Nanobody variants against ketosteroid isomerase

The target is ketosteroid isomerase, with this sequence: MIQMHQDLLAKAYAAFNTRNIDAALAVMHPDIEWANLMQGGHVHGHEAVRDYWTHQWSIINPHVEPKKFQLDETGQIAVDVHLVVRDLDGNVMEDRMVQHIYIIKDDLIQRMDIKES

Its site spans strands, loops and part of a helix, mixing nonpolar side chains, charged ones and exposed backbone.

The binder, a nanobody, starts as: QVQLQESGGGLVQPGGSLRLSCAASGFTFRNYFLSWVRQAPGEGREWVSTIFVHTGATYYADSVKGRFTIARDNVKNTLYLLMDSLKSDDTAVYYCARRSLSSNEYDYWGQGTQVTVSS

Numbering is sequential along each chain, not by an antibody scheme. All structures and outcomes here are computed, not measured. Each round applies swaps to the working design, the best binder so far.

Round 1. What happens to binding when the binder carries R99Y and L101Q?

Prediction: It probably deteriorates sharply. In the binder's CDR3 loop, R99 hydrogen-bonds to the backbone of target L37, and L101 rests against target M93. The variant cannot be placed reliably, but losing either arginine's donor groups or leucine's nonpolar surface could be costly.

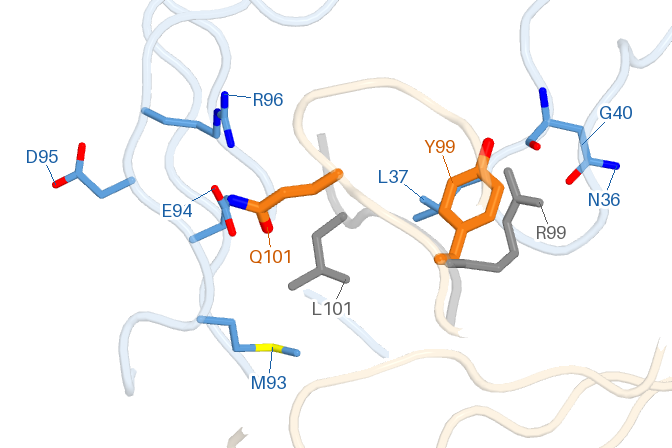
R99Y and L101Q are overlaid on the earlier pose near target L37 and M93, with old side chains gray, new ones orange and target residues blue. Dashes in these pictures mark polar contacts in a single prediction; the text follows the consensus of the predictions, so the two can differ.

Round 2. How would you describe the impact of V53P and N104L on binding?

Prediction: Strongly negative, most likely. Binder V53 has no steady contact, while N104 touches target A35 and hydrogen-bonds to the backbone of target G41. No dependable pose emerges. Proline may distort CDR2, or the asparagine's bond may be missed.

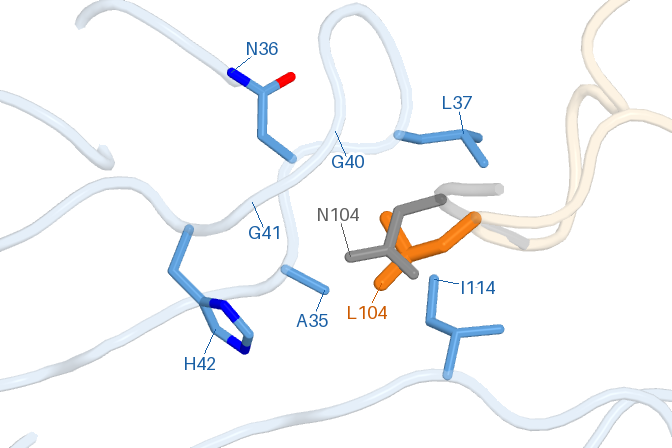
N104L is shown near target A35, L37 and G41.

Round 3. Do F52I and H54K improve complementarity at the interface?

Prediction: No, binding worsens. In CDR2, F52 lies against target I59, I60 and M93, and H54 against target D87. The new contacts are uncertain, but both swaps remove rings that may fit this surface.

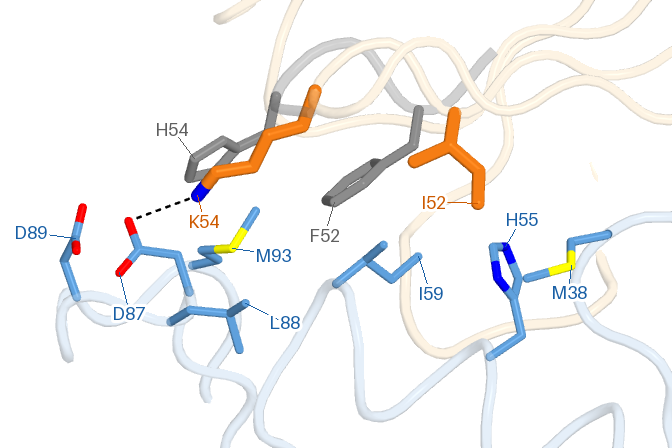
F52I and H54K appear with target I59, D87 and M93.

Round 4. Do N31G and F52V reduce the binder's predicted affinity?

Prediction: Yes, they reduce it. Binder N31, in CDR1, and F52 both touch target M93. Smaller side chains may leave that methionine uncovered, though no reliable pose shows this.

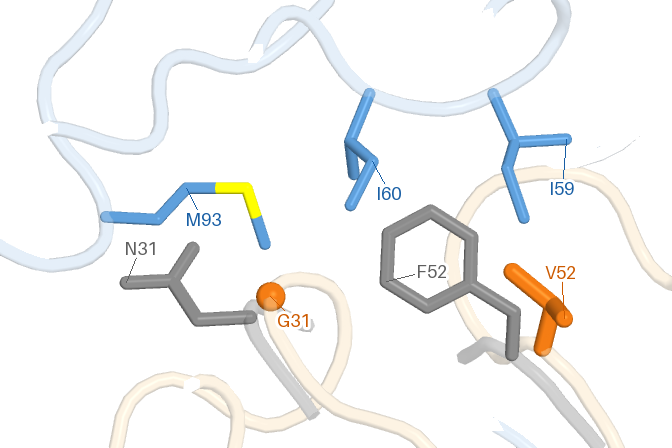
N31G and F52V appear with target I59, I60 and M93.

Round 5. With a budget only for variants expected to bind better, does N31M with Y59S qualify?

Prediction: It doesn't; binding falls steeply. Binder N31 touches target M93, while Y59 in CDR2 lies against target M38 and H55, hydrogen-bonding to the latter. The variant's placement is unclear, but serine is probably too short to do tyrosine's job.

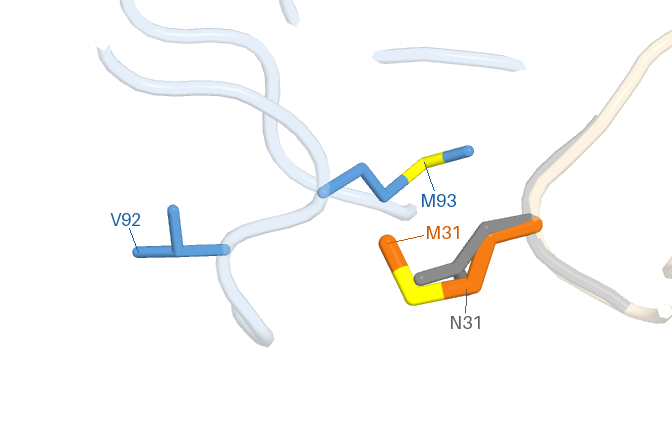
N31M is overlaid on the earlier pose beside target V92 and M93.

Round 6. What happens to binding with F52L alone?

Prediction: It probably deteriorates. Leucine may cover target I59, I60 and M93 less fully than the flat ring does in this design, and the variant finds no convincing fit.

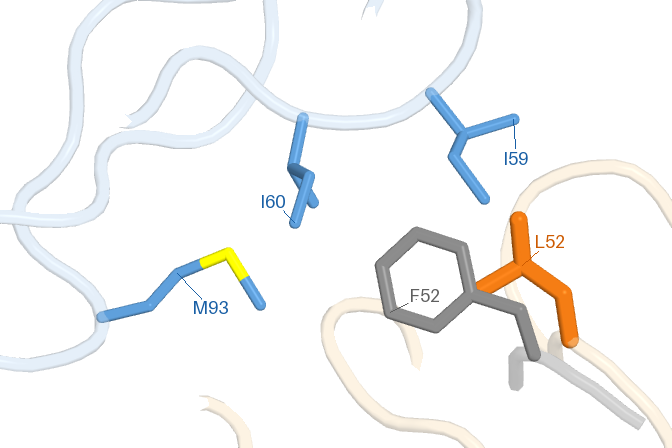
F52L is shown with target I59, I60 and M93.

Round 7. What is the impact on binding of F52L together with N104L?

Prediction: Strongly positive, most likely. Binder L52 only grazes the ring's former partners. Position 104 trades target A35 and G41 for packing against target L37 and a backbone hydrogen bond to target E116. Binder H54 and S100 gain hydrogen bonds to target D87 and E94 respectively, and binder A57 meets target I59.

Only N104L separates this variant from round 6, so it earns the credit in this background, plausibly because leucine suits the nonpolar L37 and resettles CDR3. That casts suspicion on the proline in round 2. Both swaps enter the working design.

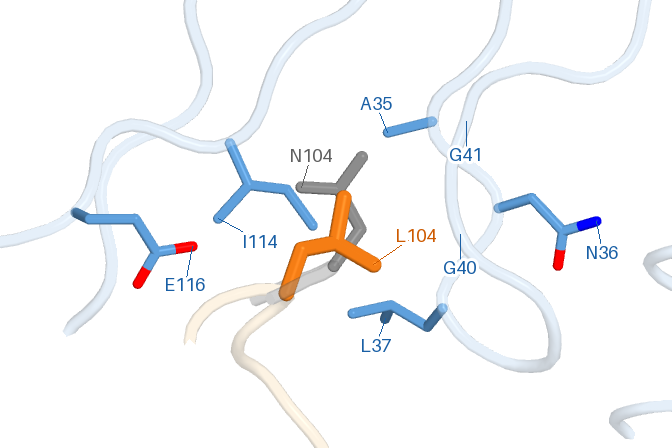
N104L is shown with target A35, L37, G41 and E116.

Round 8. Do R99F and S102W improve complementarity?

Prediction: No, binding worsens greatly. Binder R99 now hydrogen-bonds to the backbone of target L37 and M38, and S102 to target E94 and R96. Bulky aromatics probably cannot reproduce this polar network, and no trustworthy pose results.

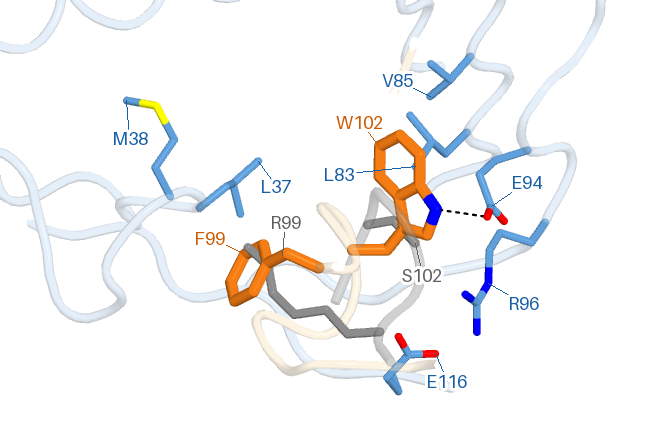
R99F and S102W appear with target L37, M38, E94 and R96.

Round 9. Does S102R reduce predicted affinity?

Prediction: Yes, severely. The small serine bonds to target E94 and R96. Arginine's contacts are unresolved, but it may crowd that space, as tryptophan might, and repel target R96.

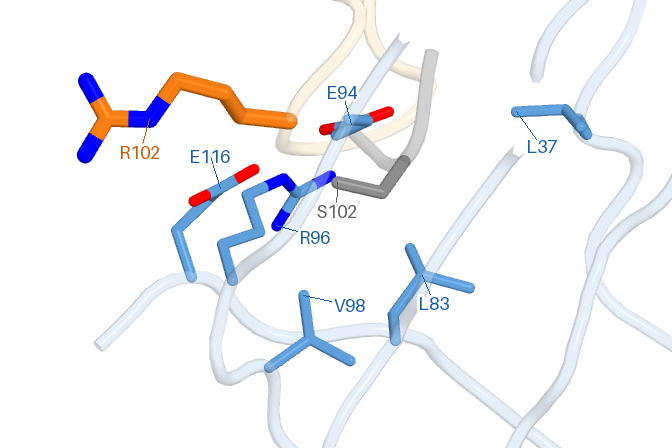
S102R is shown with target L83, E94 and R96.

Round 10. If only predicted gains merit the budget, does N31L with S100D qualify?

Prediction: It doesn't; binding drops sharply. Binder N31 touches target M93, and S100 hydrogen-bonds to target E94 and R96. Aspartate could repel E94, but with two swaps and no settled pose, the cause stays open.

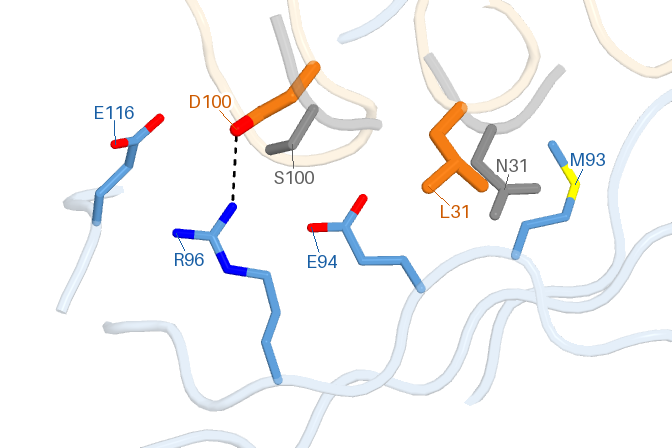
N31L and S100D appear with target M93, E94 and R96.

Round 11. What happens to binding when the binder carries L52G and L101F?

Prediction: It probably deteriorates badly. Binder L52 makes little contact, whereas L101 nestles against target V85 and M93 and forms a backbone hydrogen bond to target E94. The new arrangement is uncertain; phenylalanine may be too bulky, or glycine may loosen CDR2.

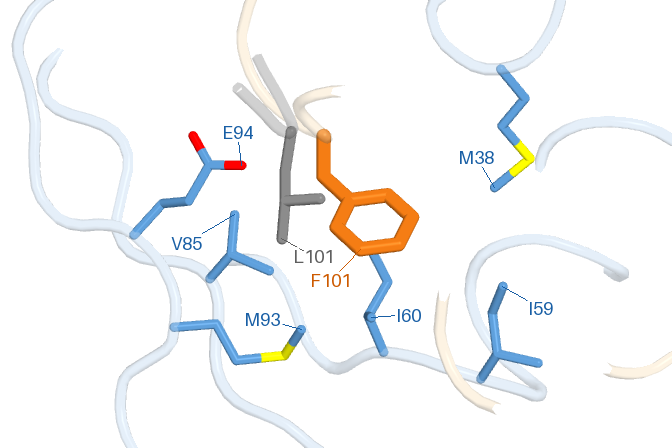
L101F is shown with target V85, M93 and E94.

Round 12. How would you describe the impact of E105D on binding?

Prediction: Strongly negative, most likely. Binder E105, in CDR3, lies against target E116 despite their shared charge. Aspartate keeps the charge on a shorter chain, perhaps retaining the repulsion while losing the packing, though its position cannot be pinned down.

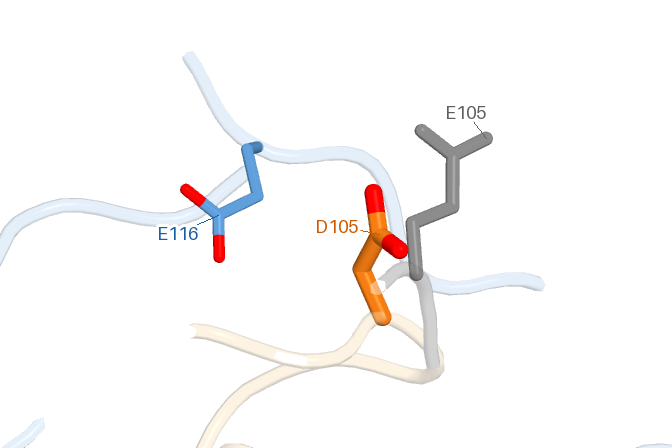
E105D is shown beside target E116.

Round 13. Does F33E improve complementarity?

Prediction: No, binding becomes much worse. Binder F33, in CDR1, covers target M38. The variant has no credible pose, probably because a charged carboxylate is a poor partner for methionine.

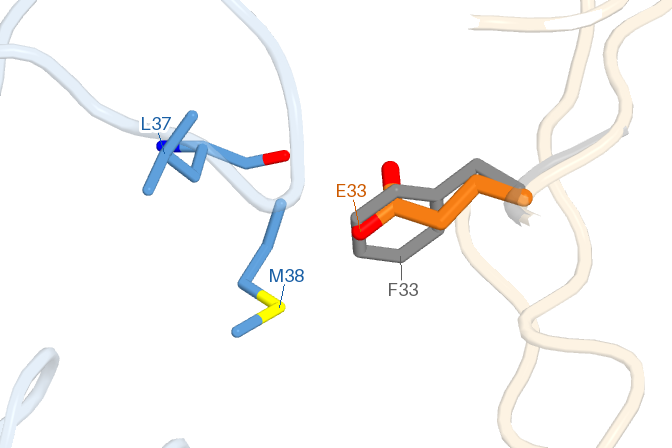
F33E is overlaid on the earlier pose near target L37 and M38.

Round 14. Do A57T and E105L reduce predicted affinity?

Prediction: No, they raise it. Binder L105 keeps the packing against target E116 without the like charge. In CDR2, T57 only brushes target H55 and I59, where alanine sat against I59. Binder L52 gains contact with target I59, while H54 loses its hydrogen bond to target D87. Relief of repulsion is a plausible cause, although neither swap is isolated. Both are carried forward.

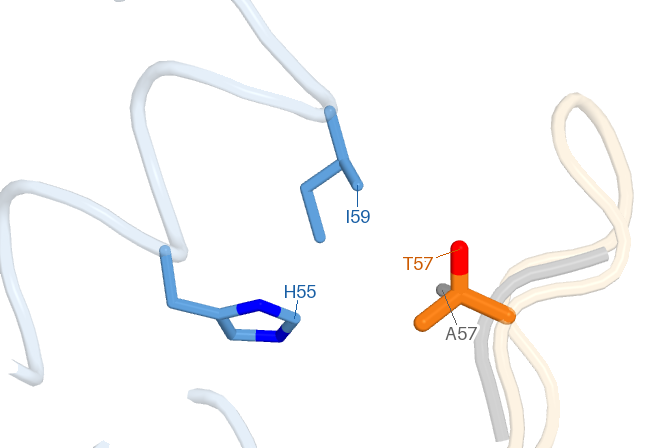
A57T is shown with target H55 and I59.

Round 15. On a budget reserved for predicted improvements, does S100R qualify?

Prediction: It qualifies; binding goes up. Serine's hydrogen bonds to target E94 and R96 give way to packing against both. Arginine's larger surface and attraction to E94 may outweigh its closeness to the positive R96. The swap joins the working design.

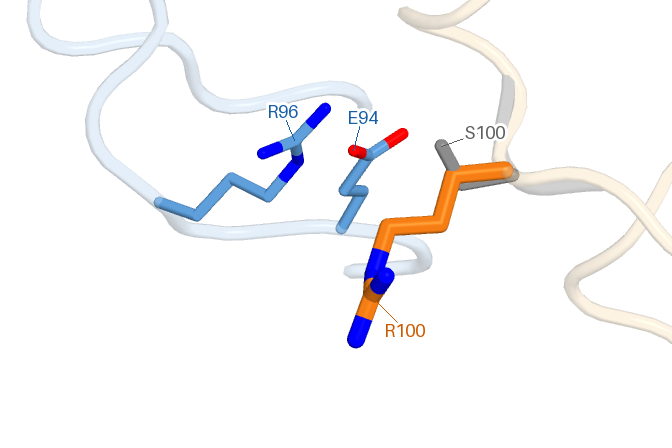
S100R is shown with target E94 and R96.

Round 16. What happens to binding with L52F?

Prediction: It probably stays level. Leucine contacts target I59, and the ring also reaches target I60 and M93. However, binder H54 and T57 lose their packing against target D87 and I59 respectively, which may cancel the gain. The working design keeps L52.

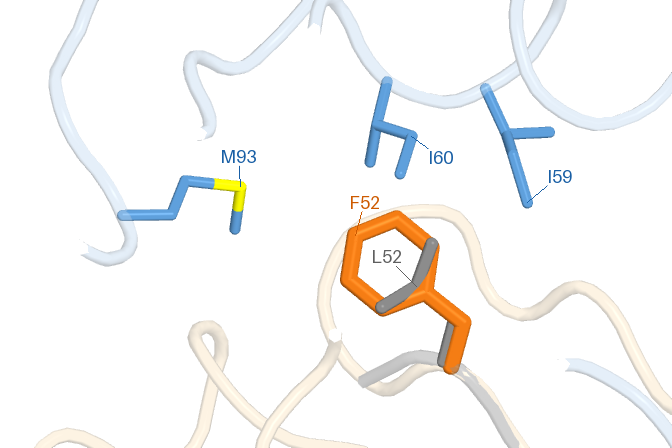
L52F is shown with target I59, I60 and M93.

Round 17. What is the impact of R30G and N31V on binding?

Prediction: Negative, most likely. In CDR1, G30 gives up arginine's salt bridge to target D87 and merely skims target M93, while V31 preserves asparagine's contact with M93. Binder L52 and S102 also lose packing against target I59 and L83 respectively. The missing salt bridge may contribute, but it is not tested alone.

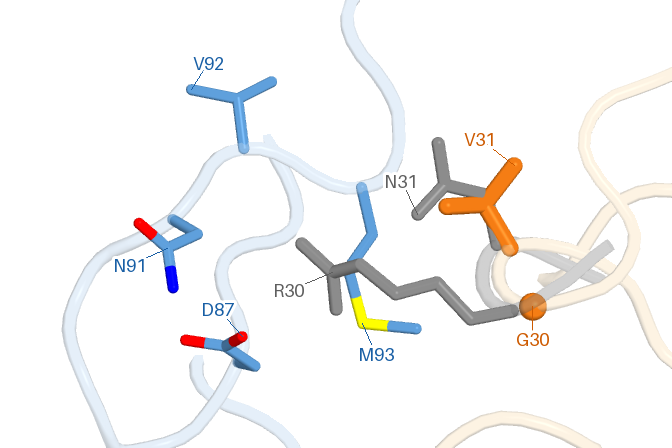
R30G and N31V appear with target D87 and M93.

Round 18. Do H54Y and R99L improve complementarity?

Prediction: No, binding worsens greatly. In the working design, H54 again hydrogen-bonds to target D87 and also touches target M93, while R99 bonds to the backbone of target L37 and M38. No firm pose emerges, but leucine's side chain cannot donate those bonds, and tyrosine may not fit histidine's place.

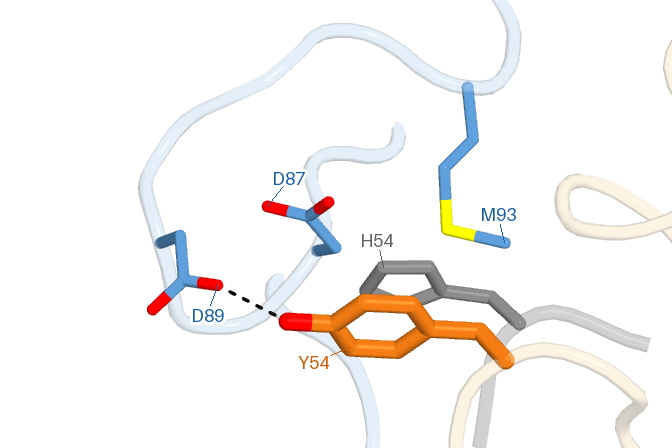
H54Y is shown with target D87, D89 and M93.

Round 19. Do R30N and L105H reduce predicted affinity?

Prediction: No, they leave it about as it is. Binder N30 loses the salt bridge to target D87 and scarcely reaches target M93. H105 sits against target E116 as leucine does, and binder T55 gains contact with target I59. Either the bridge is dispensable or other changes compensate. Neither swap is kept.

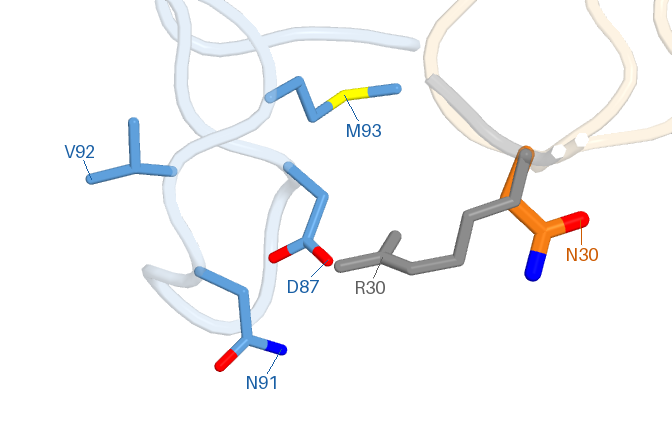
R30N is shown with target D87 and M93.

The best design overall comes from round 15. It carries F52L, A57T, S100R, N104L and E105L, and is predicted to bind far better than the start.

Its sequence is: QVQLQESGGGLVQPGGSLRLSCAASGFTFRNYFLSWVRQAPGEGREWVSTILVHTGTTYYADSVKGRFTIARDNVKNTLYLLMDSLKSDDTAVYYCARRRLSSLLYDYWGQGTQVTVSS

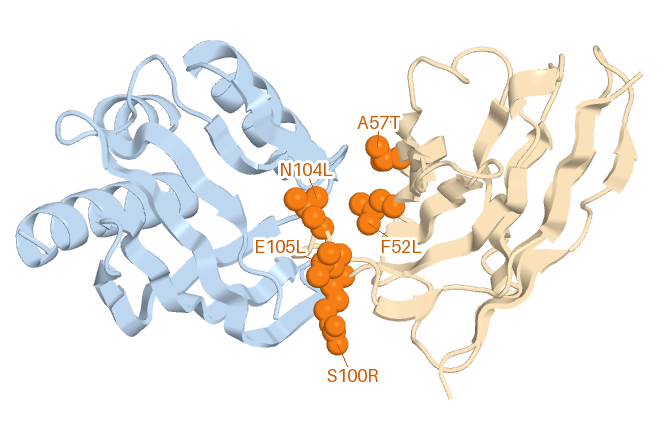
The final complex shows the target in pale blue and the binder in pale orange, with side chains that differ from the start as orange spheres.

Against this target, the predictions favor a CDR3 that combines hydrogen bonds with nonpolar packing. Binder R99 holds the backbone of target L37 and M38, while a long R100 and a small, polar S102 engage target E94 and R96. Leucine suits binder position 101, against target V85 and M93, and position 104, against target L37. At binder position 105, an uncharged side chain appears preferable beside target E116.

Around that loop, the favored design keeps aromatic F33 and Y59 on target M38, N31 on target M93, and H54 beside target D87, though only F33 among these is tested alone. Binder position 52 accepts leucine or phenylalanine once the other swaps are present, and the need for R30 is uncertain.

The predictions argue against acidic residues at binder positions 33 and 105 and bulk at 102. More tentatively, since the evidence comes from paired swaps, they disfavor proline at 53, aspartate at 100, and replacing binder Y59, R99 or L101.